# An antibody Fv against a Xanthomonadales polyhydroxyalkanoic acid system protein

Target, a polyhydroxyalkanoic acid system family protein from a Xanthomonadales bacterium: MSSILIIHQHNCSKNEACQRAEHMLDDIANDYNLKIEHDGDGQIYFSGSGIQGEVEINHEEIHISASLGFLMLAFKPIISDKIKNKLEEIF

Starting Fv: VH: EVQLVQSGAEVKKPGASVKVSCKASGYTFTKYYIHWVRQAPGQGLEWMGRINAKSGSTNYAQKFQGRVTMTRDTSISTAYMELSRLRSDDTAVYYCARGRLLYWGQGTLVTVSS VL: QSVLTQPPSVSEAPRQRVTISCSGSSSDLEAFIIHWYQQLPGKAPKLLIYYIGKRAAGVSDRFSGSKSGTSASLAISGLQSEDEADYYCAAYDIITQEWVFGGGTKLTVL

A model of the two together, with the target as the first chain:
């Protein structure tokens, strides 16, 4: 298994950062057929064919941790870059 | 103030079931998951599973799959954990916790003895 | 059955510094977002630190956390008798999709 860990700074309130991250993940979920589950305390679980992980949001940062299945390994740089670019766009 | 208040201690015989309640207050119950974590005497913390308070959807730790049932009643802001076919090594303090395990109930001691 | 390994106990003199380790396999721990909990005797666990040393509200700056590769550490400086407790590292295991706790470390202040 290969993994991605992305840490992104934000200057929003925790509630605002959560709302923006949830919207981003819902859009990604529609595009890639992922199941998204919102824990409500700044934790979001996601899973789909070949990708699974979590998002943790605190008062200063957004942390994204994902595990890629064997068949998704070739897409790791693309997936990582997409997430980083989207985070820069919304924050 | 966020509070999670759990039901009282229970003594059970092997083979029985136990159902522990966790009443939430101080927040919107349906916006947060409830987790259940247990701790055997003198031992560490063990995550049992979580429930989405809004949908009722659950995720159980593999160890407890088939023996644990987590439910909730949104009308009284209460989560429940039921563990069946109890055995002596199920003796533990059972905790409920909200969200990313930030707010915890006071714990419920369940003793399983013959 | 813990993926996260902690020493079972540590001890140190008052006013000194102690470090509690949390380790796992390189493929697991590198992706995990590590948290630390304090459990005082007879009490429910309390969140101290979430990833990269962020302290929870009301937690003294004597507590700090760090992570390097497959190892995470909780450091407590200026030890006080009130710090005697059990300490747990925790993470959401993104592979098994379960929360996991380390085995716990009992801190004694001698």
């Amino acid at each position: 298994m290969s993994s991605i860990l992305i840490i992104h700074q934000h200057n929003c309130s925790k509630n605002e950062a959560c709302q923006r991250a949830e919207h981003m993940l819902d859009d990604i979920a529609n595009d890639y057929n992922l199941k998204i589950e919102h824990d409500g305390d700044g934790q979001i679980y996601f899973s789909g064919s070949g990708i699974q992980g979590e998002v943790e949001i605190n008062h200063e940062e957004i942390h994204i941790s994902a595990s890629l299945g064997f068949l998704m390994l070739a897409f790791k740089p693309i997936i990582s870059d997409k997430i980083k670019n989207k985070l820069e766009e919304i924050f | 103030e966020v509070q999670l208040v759990q039901s009282g201690a229970e003594v059970k015989k092997p083979g029985a079931s136990v159902k522990v309640s966790c009443k939430a207050s101080g927040y919107t119950f349906t916006k947060y998951y409830i987790h259940w974590v247990r701790q055997a005497p003198g031992q560490g913390l063990e995550w049992m599973g979580r429930i989405n308070a809004k949908s009722g959807s659950t995720n159980y730790a593999q160890k407890f799959q088939g023996r644990v049932t987590m439910t909730r009643d949104t009308s009284i802001s209460t989560a429940y954990m039921e563990l069946s076919r109890l055995r002596s090594d199920d003796t533990a303090v059972y905790y409920c916790a909200r969200g990313r395990l930030l707010y915890w109930g006071q714990g419920t001691l369940v003793t399983v003895s013959s | 059955q813990s993926v996260l390994t902690q020493p079972p106990s540590v001890s140190e003199a008052p006013r000194q510094r102690v470090t509690i380790s949390c380790s796992g396999s390189s493929s697991d721990l590198e992706a995990f977002i590590i948290h630390w909990y304090q459990q005082l005797p007879g009490k429910a666990p309390k969140l101290l630190i979430y990833y990269i040393g962020k302290r929870a509200a009301g937690v003294s700056d004597r507590f700090s956390g760090s992570k390097s590769g497959t190892s995470a550490s909780l450091a407590i400086s200026g030890l006080q008798s009130e710090d005697e407790a059990d300490y747990y590292c925790a993470a959401y295991d993104i592979i098994t999709q379960e929360w996991v706790f380390g085995g716990g470390t009992k801190l004694t202040v001698l």

The site lay mostly on β-strands. The heavy chain (HC) faced the target's acidic E37, D39 and D41, and the light chain (LC) covered Q52 to E56 and H63 to S67, with Y45 between the two. Antibody residues are marked HC or LC and numbered sequentially along each chain; unmarked residues are the target's.

All structures and changes in binding described here were computed, and none was measured. Each trial was compared with the incumbent, the best design up to that point.

## The acidic patch and target Y45

Trial 1 made the swaps HC R50→W/R98→N, and predicted binding was far weaker. In the starting design, HC R50 formed a salt bridge with E37 and rested against Y45, while HC R98 paired with D41. The variant could not be placed reliably, but removing two positive charges opposite an acidic surface was a likely cause.

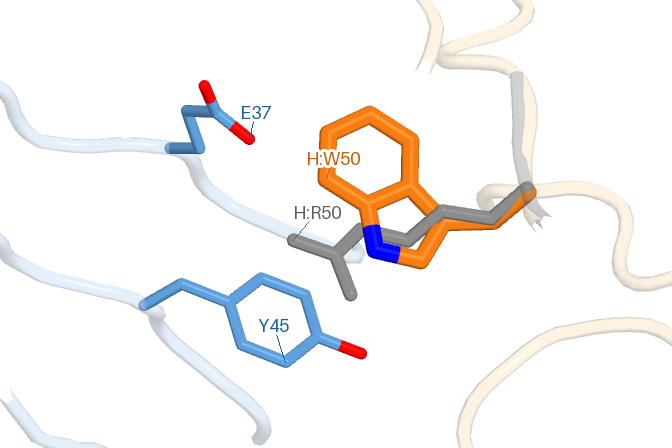
HC R50→W near target E37 and Y45, overlaid on the earlier pose, with the old side chain gray, the new one orange and the target blue. Here and below, any dashes link polar atoms that lie close in one sampled model; only those that persist from model to model count as bonds in the text.

In trial 2, LC A31→L/Y92→R was predicted to impair binding. LC A31 had hydrogen-bonded to S65 through its backbone, and the ring of LC Y92 had lain against Y45 and E54. No dependable pose emerged. Arginine might seem a good partner for E54, but it may have been a poor substitute for the aromatic ring.

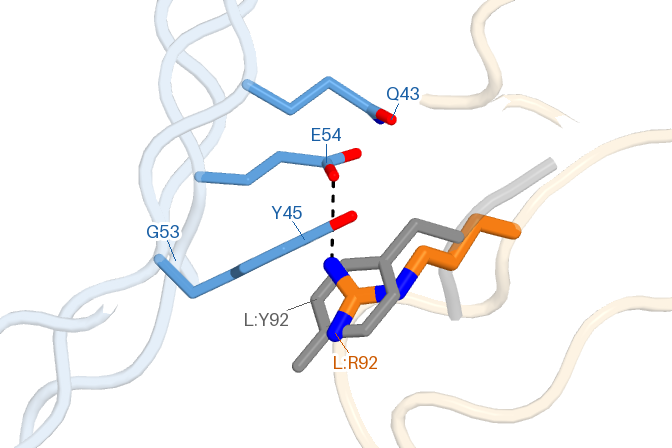
LC Y92→R with target Q43, Y45, G53 and E54.

Computed binding went down sharply with trial 3, LC Y92→F/Q97→N. These conservative swaps removed a hydroxyl beside Y45 and E54 and shortened the side chain that had reached Q52. The pose was uncertain, and the old contacts did not explain so large a loss.

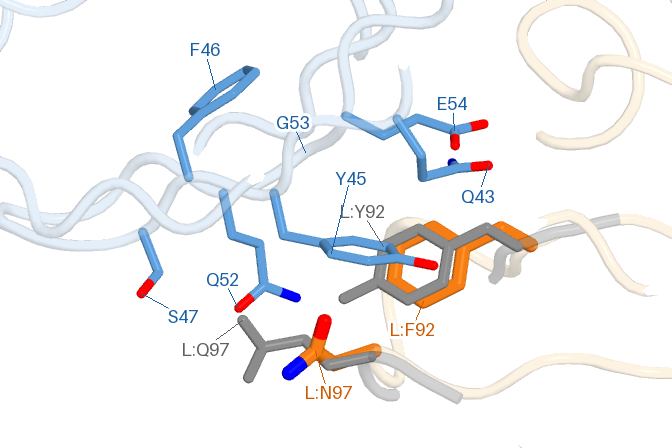
LC Y92→F/Q97→N with target Q43, Y45, F46, S47, Q52, G53 and E54.

Trial 4, HC Y32→N with LC I95→N, was expected to hurt badly. HC Y32 had covered G40 and D41, and the backbone of LC I95 had bonded to Q52. The model gave no trustworthy arrangement. Backbone bonds can survive a change of side chain, so the lost ring was the more obvious suspect.

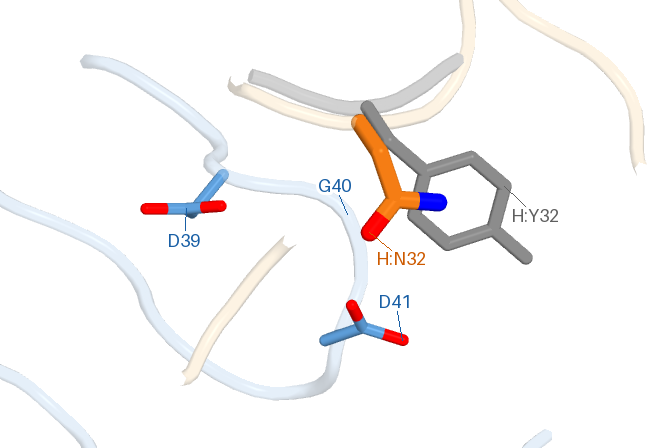
HC Y32→N overlaid on the earlier pose, beside target D39, G40 and D41.

## The CDR1 loops and the middle of the site

Trial 5 paired HC Y33→R with LC I33→M and underperformed heavily in silico. HC Y33 had hydrogen-bonded to E37 and leaned on D39 and Y45; LC I33 had sat against E56 and H63. The new contacts could not be read with confidence. Even among acids, a long charged side chain may have suited HC 33 less than a hydrophobic one.

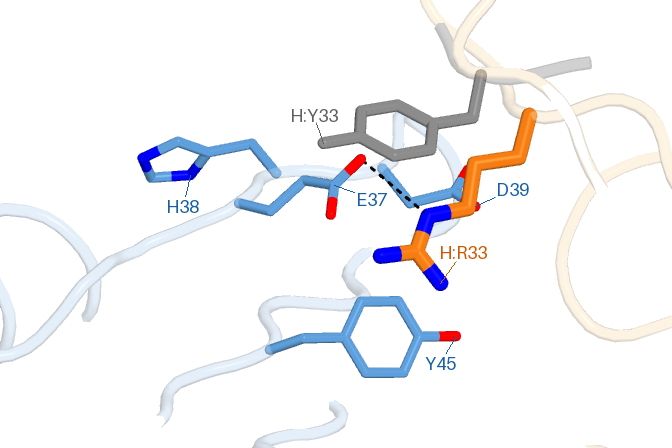
HC Y33→R with target E37, H38, D39 and Y45.

Predicted binding was weaker in trial 6, HC G99→E with LC S27→G. HC G99 had only grazed D39 and D41, and LC S27 had made no lasting contact. Although the variant's placement was unresolved, glutamate would plausibly have crowded those aspartates and been repelled by them.

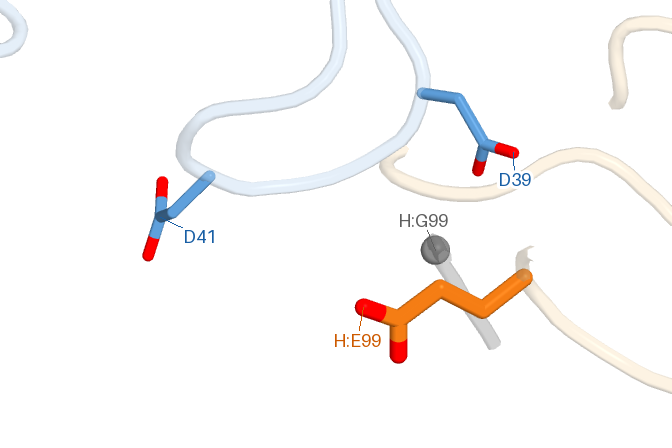
HC G99→E with target D39 and D41.

For trial 7, HC R50→I with LC I33→M, computed binding again fell steeply. Isoleucine could not replace the salt bridge from HC R50 to E37, and methionine put a more flexible chain where LC I33 had met E56 and H63. Without a reliable pose, the two effects could not be separated.

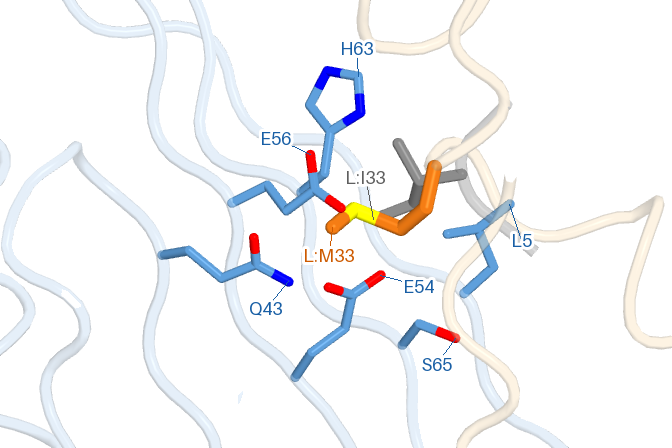
LC I33→M overlaid on the earlier pose, with target L5, Q43, E54, E56, H63 and S65.

Trial 8 combined HC R50→W with LC H35→G and was predicted to impair binding severely. It gave up both the E37 salt bridge and the hydrogen bond from LC H35 to E56, and yielded no convincing pose. Every replacement of HC R50 had fared very poorly, which suggested a need for its charge, though it was never changed alone.

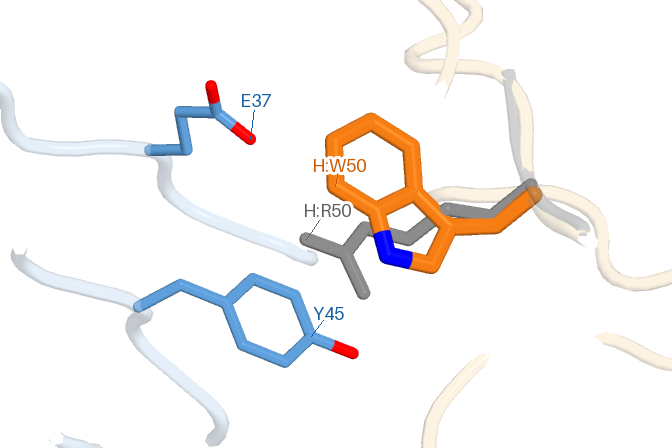
HC R50→W overlaid on the earlier pose, next to target E37 and Y45.

## CDR-H1 and the tip of CDR-L3

In trial 9, HC Y33→F with LC I94→L was predicted to improve binding greatly, and the variant became the incumbent. HC F33 lost the tyrosine's hydrogen bond to E37 but lay against E37, D39 and Y45 and gained a backbone bond to D39. HC N52 now bonded to E37, and HC Y32 to D41. HC R100 moved away from the like-charged K14 and off D41, while HC R50 left Y45.

LC L94 stayed on G53, S65 and A66, without the isoleucine's S67 contact or backbone bond to Q52. A better fit along the acidic patch may have driven the gain, but neither swap was tested alone.

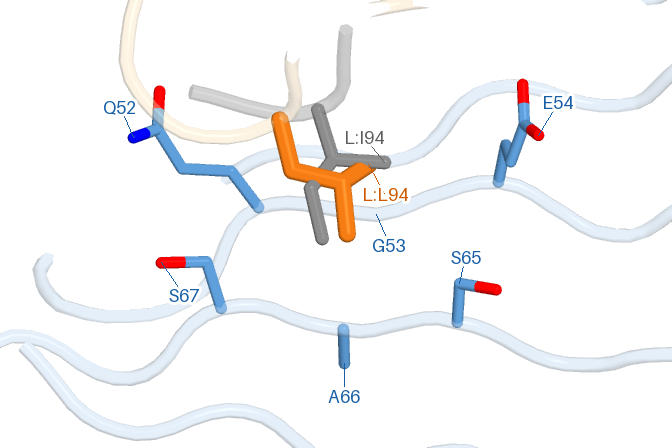
LC I94→L with target Q52, G53, E54, S65, A66 and S67.

Trial 10, HC F33→I with LC L94→F, left predicted binding about level. HC I33 kept the contacts with D39 and Y45, and the larger LC F94 also reached S3 and S67. The hydrogen bonds from HC Y32 and HC N52 disappeared, while HC R50 returned to Y45. Gains and losses may have cancelled, and the incumbent stayed.

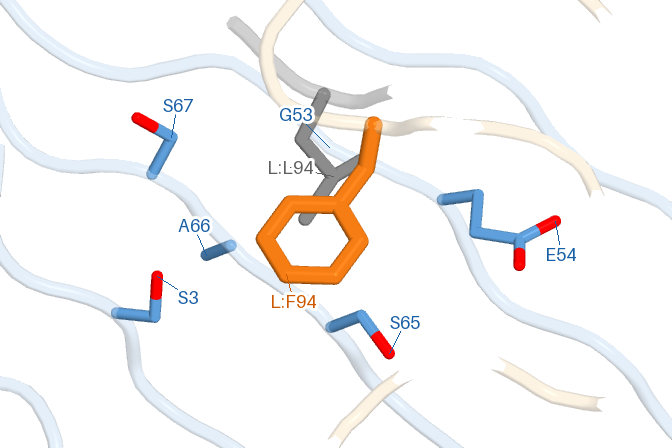
LC L94→F with target S3, G53, E54, S65, A66 and S67.

Predicted binding was far weaker for trial 11, HC Y32→G/F33→I. Glycine merely brushed H38, where tyrosine had covered G40 and bonded to D41. HC I33 lost the backbone bond to D39. Also gone were the links from HC K31 to G40, HC N52 to E37 and HC R98 to D41, despite a new bond from HC H35 to D39. Since HC I33 had been tolerated in trial 10, the missing tyrosine was the likelier cause.

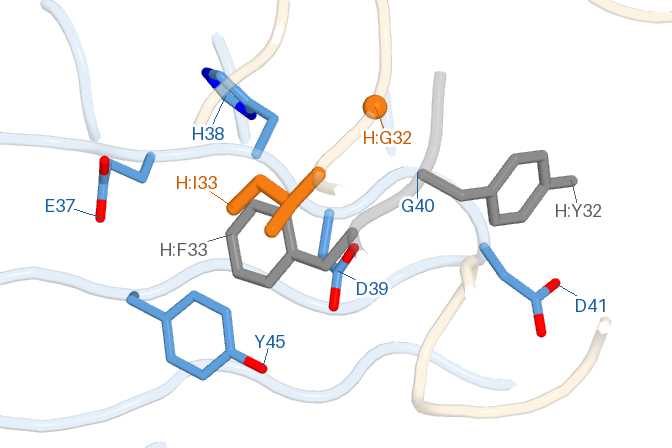
HC Y32→G/F33→I with target E37, H38, D39, G40, D41 and Y45.

Trial 12, LC A31→I/I95→A, outperformed the incumbent in silico and replaced it. Neither position made much contact. LC A31 had skimmed S3 and S65, and isoleucine there had no steady partner; LC A95 lightly touched Q52 and S67, much as before. The gains appeared elsewhere: LC F32 met L5, LC I33 met E54, and LC Y51 hydrogen-bonded to E54. The benefit was probably indirect, through how the light chain settled.

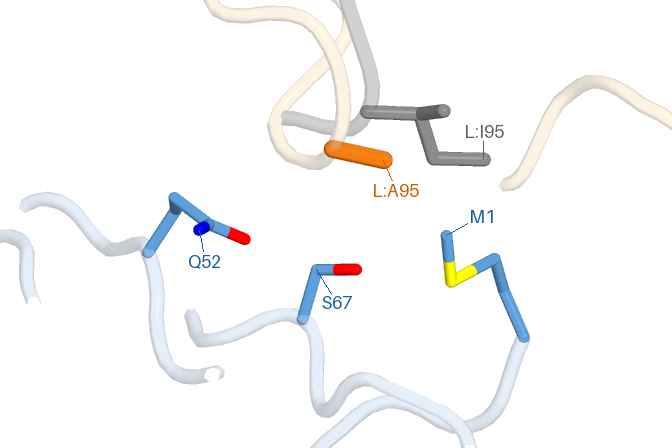
LC I95→A with target M1, Q52 and S67.

## The light chain over target E54 and E56

Trial 13 joined HC Y32→S with LC Y51→P, and computed binding dropped a long way. Serine only skimmed D39 to D41. Proline touched E54 and S65 but lost the tyrosine's hydrogen bond to E54 and its contacts with E56 and H63. The pose shifted, and HC F33 lost its backbone bond to D39. Removing a ring that could both pack and hydrogen-bond from each chain probably loosened both sides of the interface.

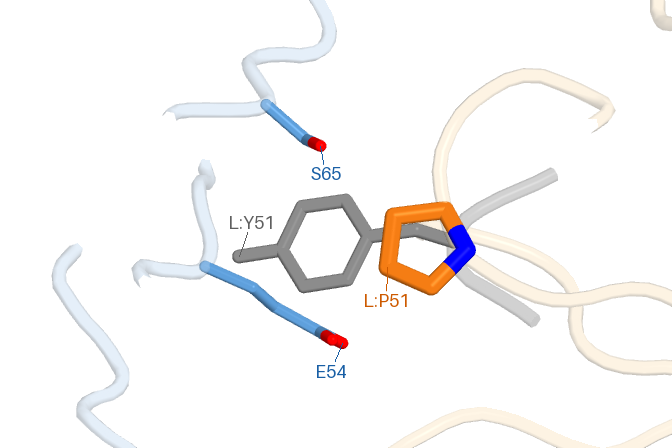
LC Y51→P with target E54 and S65, the old binder overlaid on the new pose.

Trial 14, LC I33→S/K54→E, was expected to make little difference, so the incumbent remained. LC S33 traded packing on E54 for a hydrogen bond to E56. LC E54 gave up the lysine's salt bridge with E56 and bonded to N58, while LC Y51 lost its bond to target E54. The new polar contacts may have offset these losses.

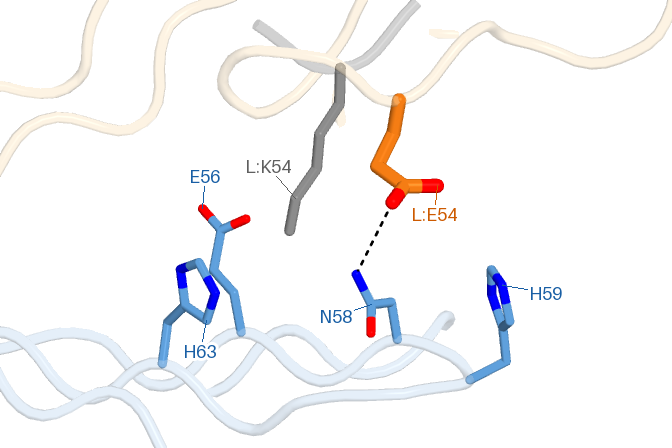
LC K54→E with target E56, N58, H59 and H63.

Predicted binding also held roughly steady in trial 15, LC F32→G/I33→S, which was not carried forward. LC F32 had rested on S3, L5 and S65, and LC I33 on E54; neither replacement kept a steady contact. The bond from LC Y51 to E54 was lost again. LC I31 moved onto S3 and LC L94 onto E54, perhaps making up the difference.

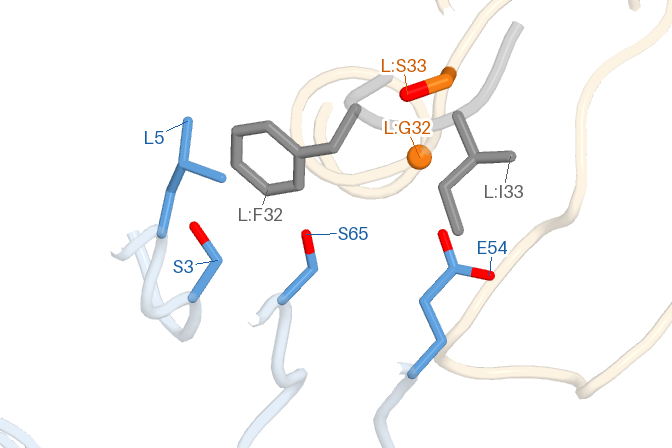
LC F32→G/I33→S with target S3, L5, E54 and S65.

## The whole interface

The best design came from trial 12 and carried HC Y33→F and LC A31→I/I94→L/I95→A. Its predicted binding was far stronger than the starting design's, with moderate confidence in the modelled interface.

Final Fv: VH: EVQLVQSGAEVKKPGASVKVSCKASGYTFTKYFIHWVRQAPGQGLEWMGRINAKSGSTNYAQKFQGRVTMTRDTSISTAYMELSRLRSDDTAVYYCARGRLLYWGQGTLVTVSS VL: QSVLTQPPSVSEAPRQRVTISCSGSSSDLEIFIIHWYQQLPGKAPKLLIYYIGKRAAGVSDRFSGSKSGTSASLAISGLQSEDEADYYCAAYDLATQEWVFGGGTKLTVL

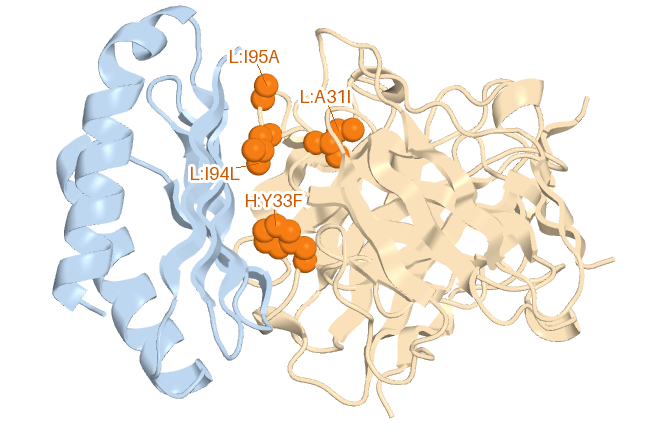
The final complex, with the target pale blue, the binder pale orange and side chains that differ from the start as orange spheres.

Because swaps always came in pairs, preferences at single positions remained inferences. At the acidic patch, the predictions favored arginines at HC 50 and HC 98 facing E37 and D41, tyrosine at HC 32 over G40 and D41, and a hydrophobic side chain such as phenylalanine at HC 33 against D39 and Y45. HC R100, never varied, paired with E56.

On the light chain, they favored keeping LC Y51 over E54, E56 and H63, LC Y92 on Y45 and LC Q97 on Q52, with leucine or phenylalanine at LC 94 over G53, S65 and A66. LC I31 and LC A95 were favored together. LC 32, LC 33 and LC 54 tolerated the smaller or more polar residues tried, although both variants with LC M33 fared poorly. The predictions argued against shrinking HC Y32, removing the arginines, putting arginine at HC 33 or LC 92, and adding an acid at HC 99 beside the target's aspartates.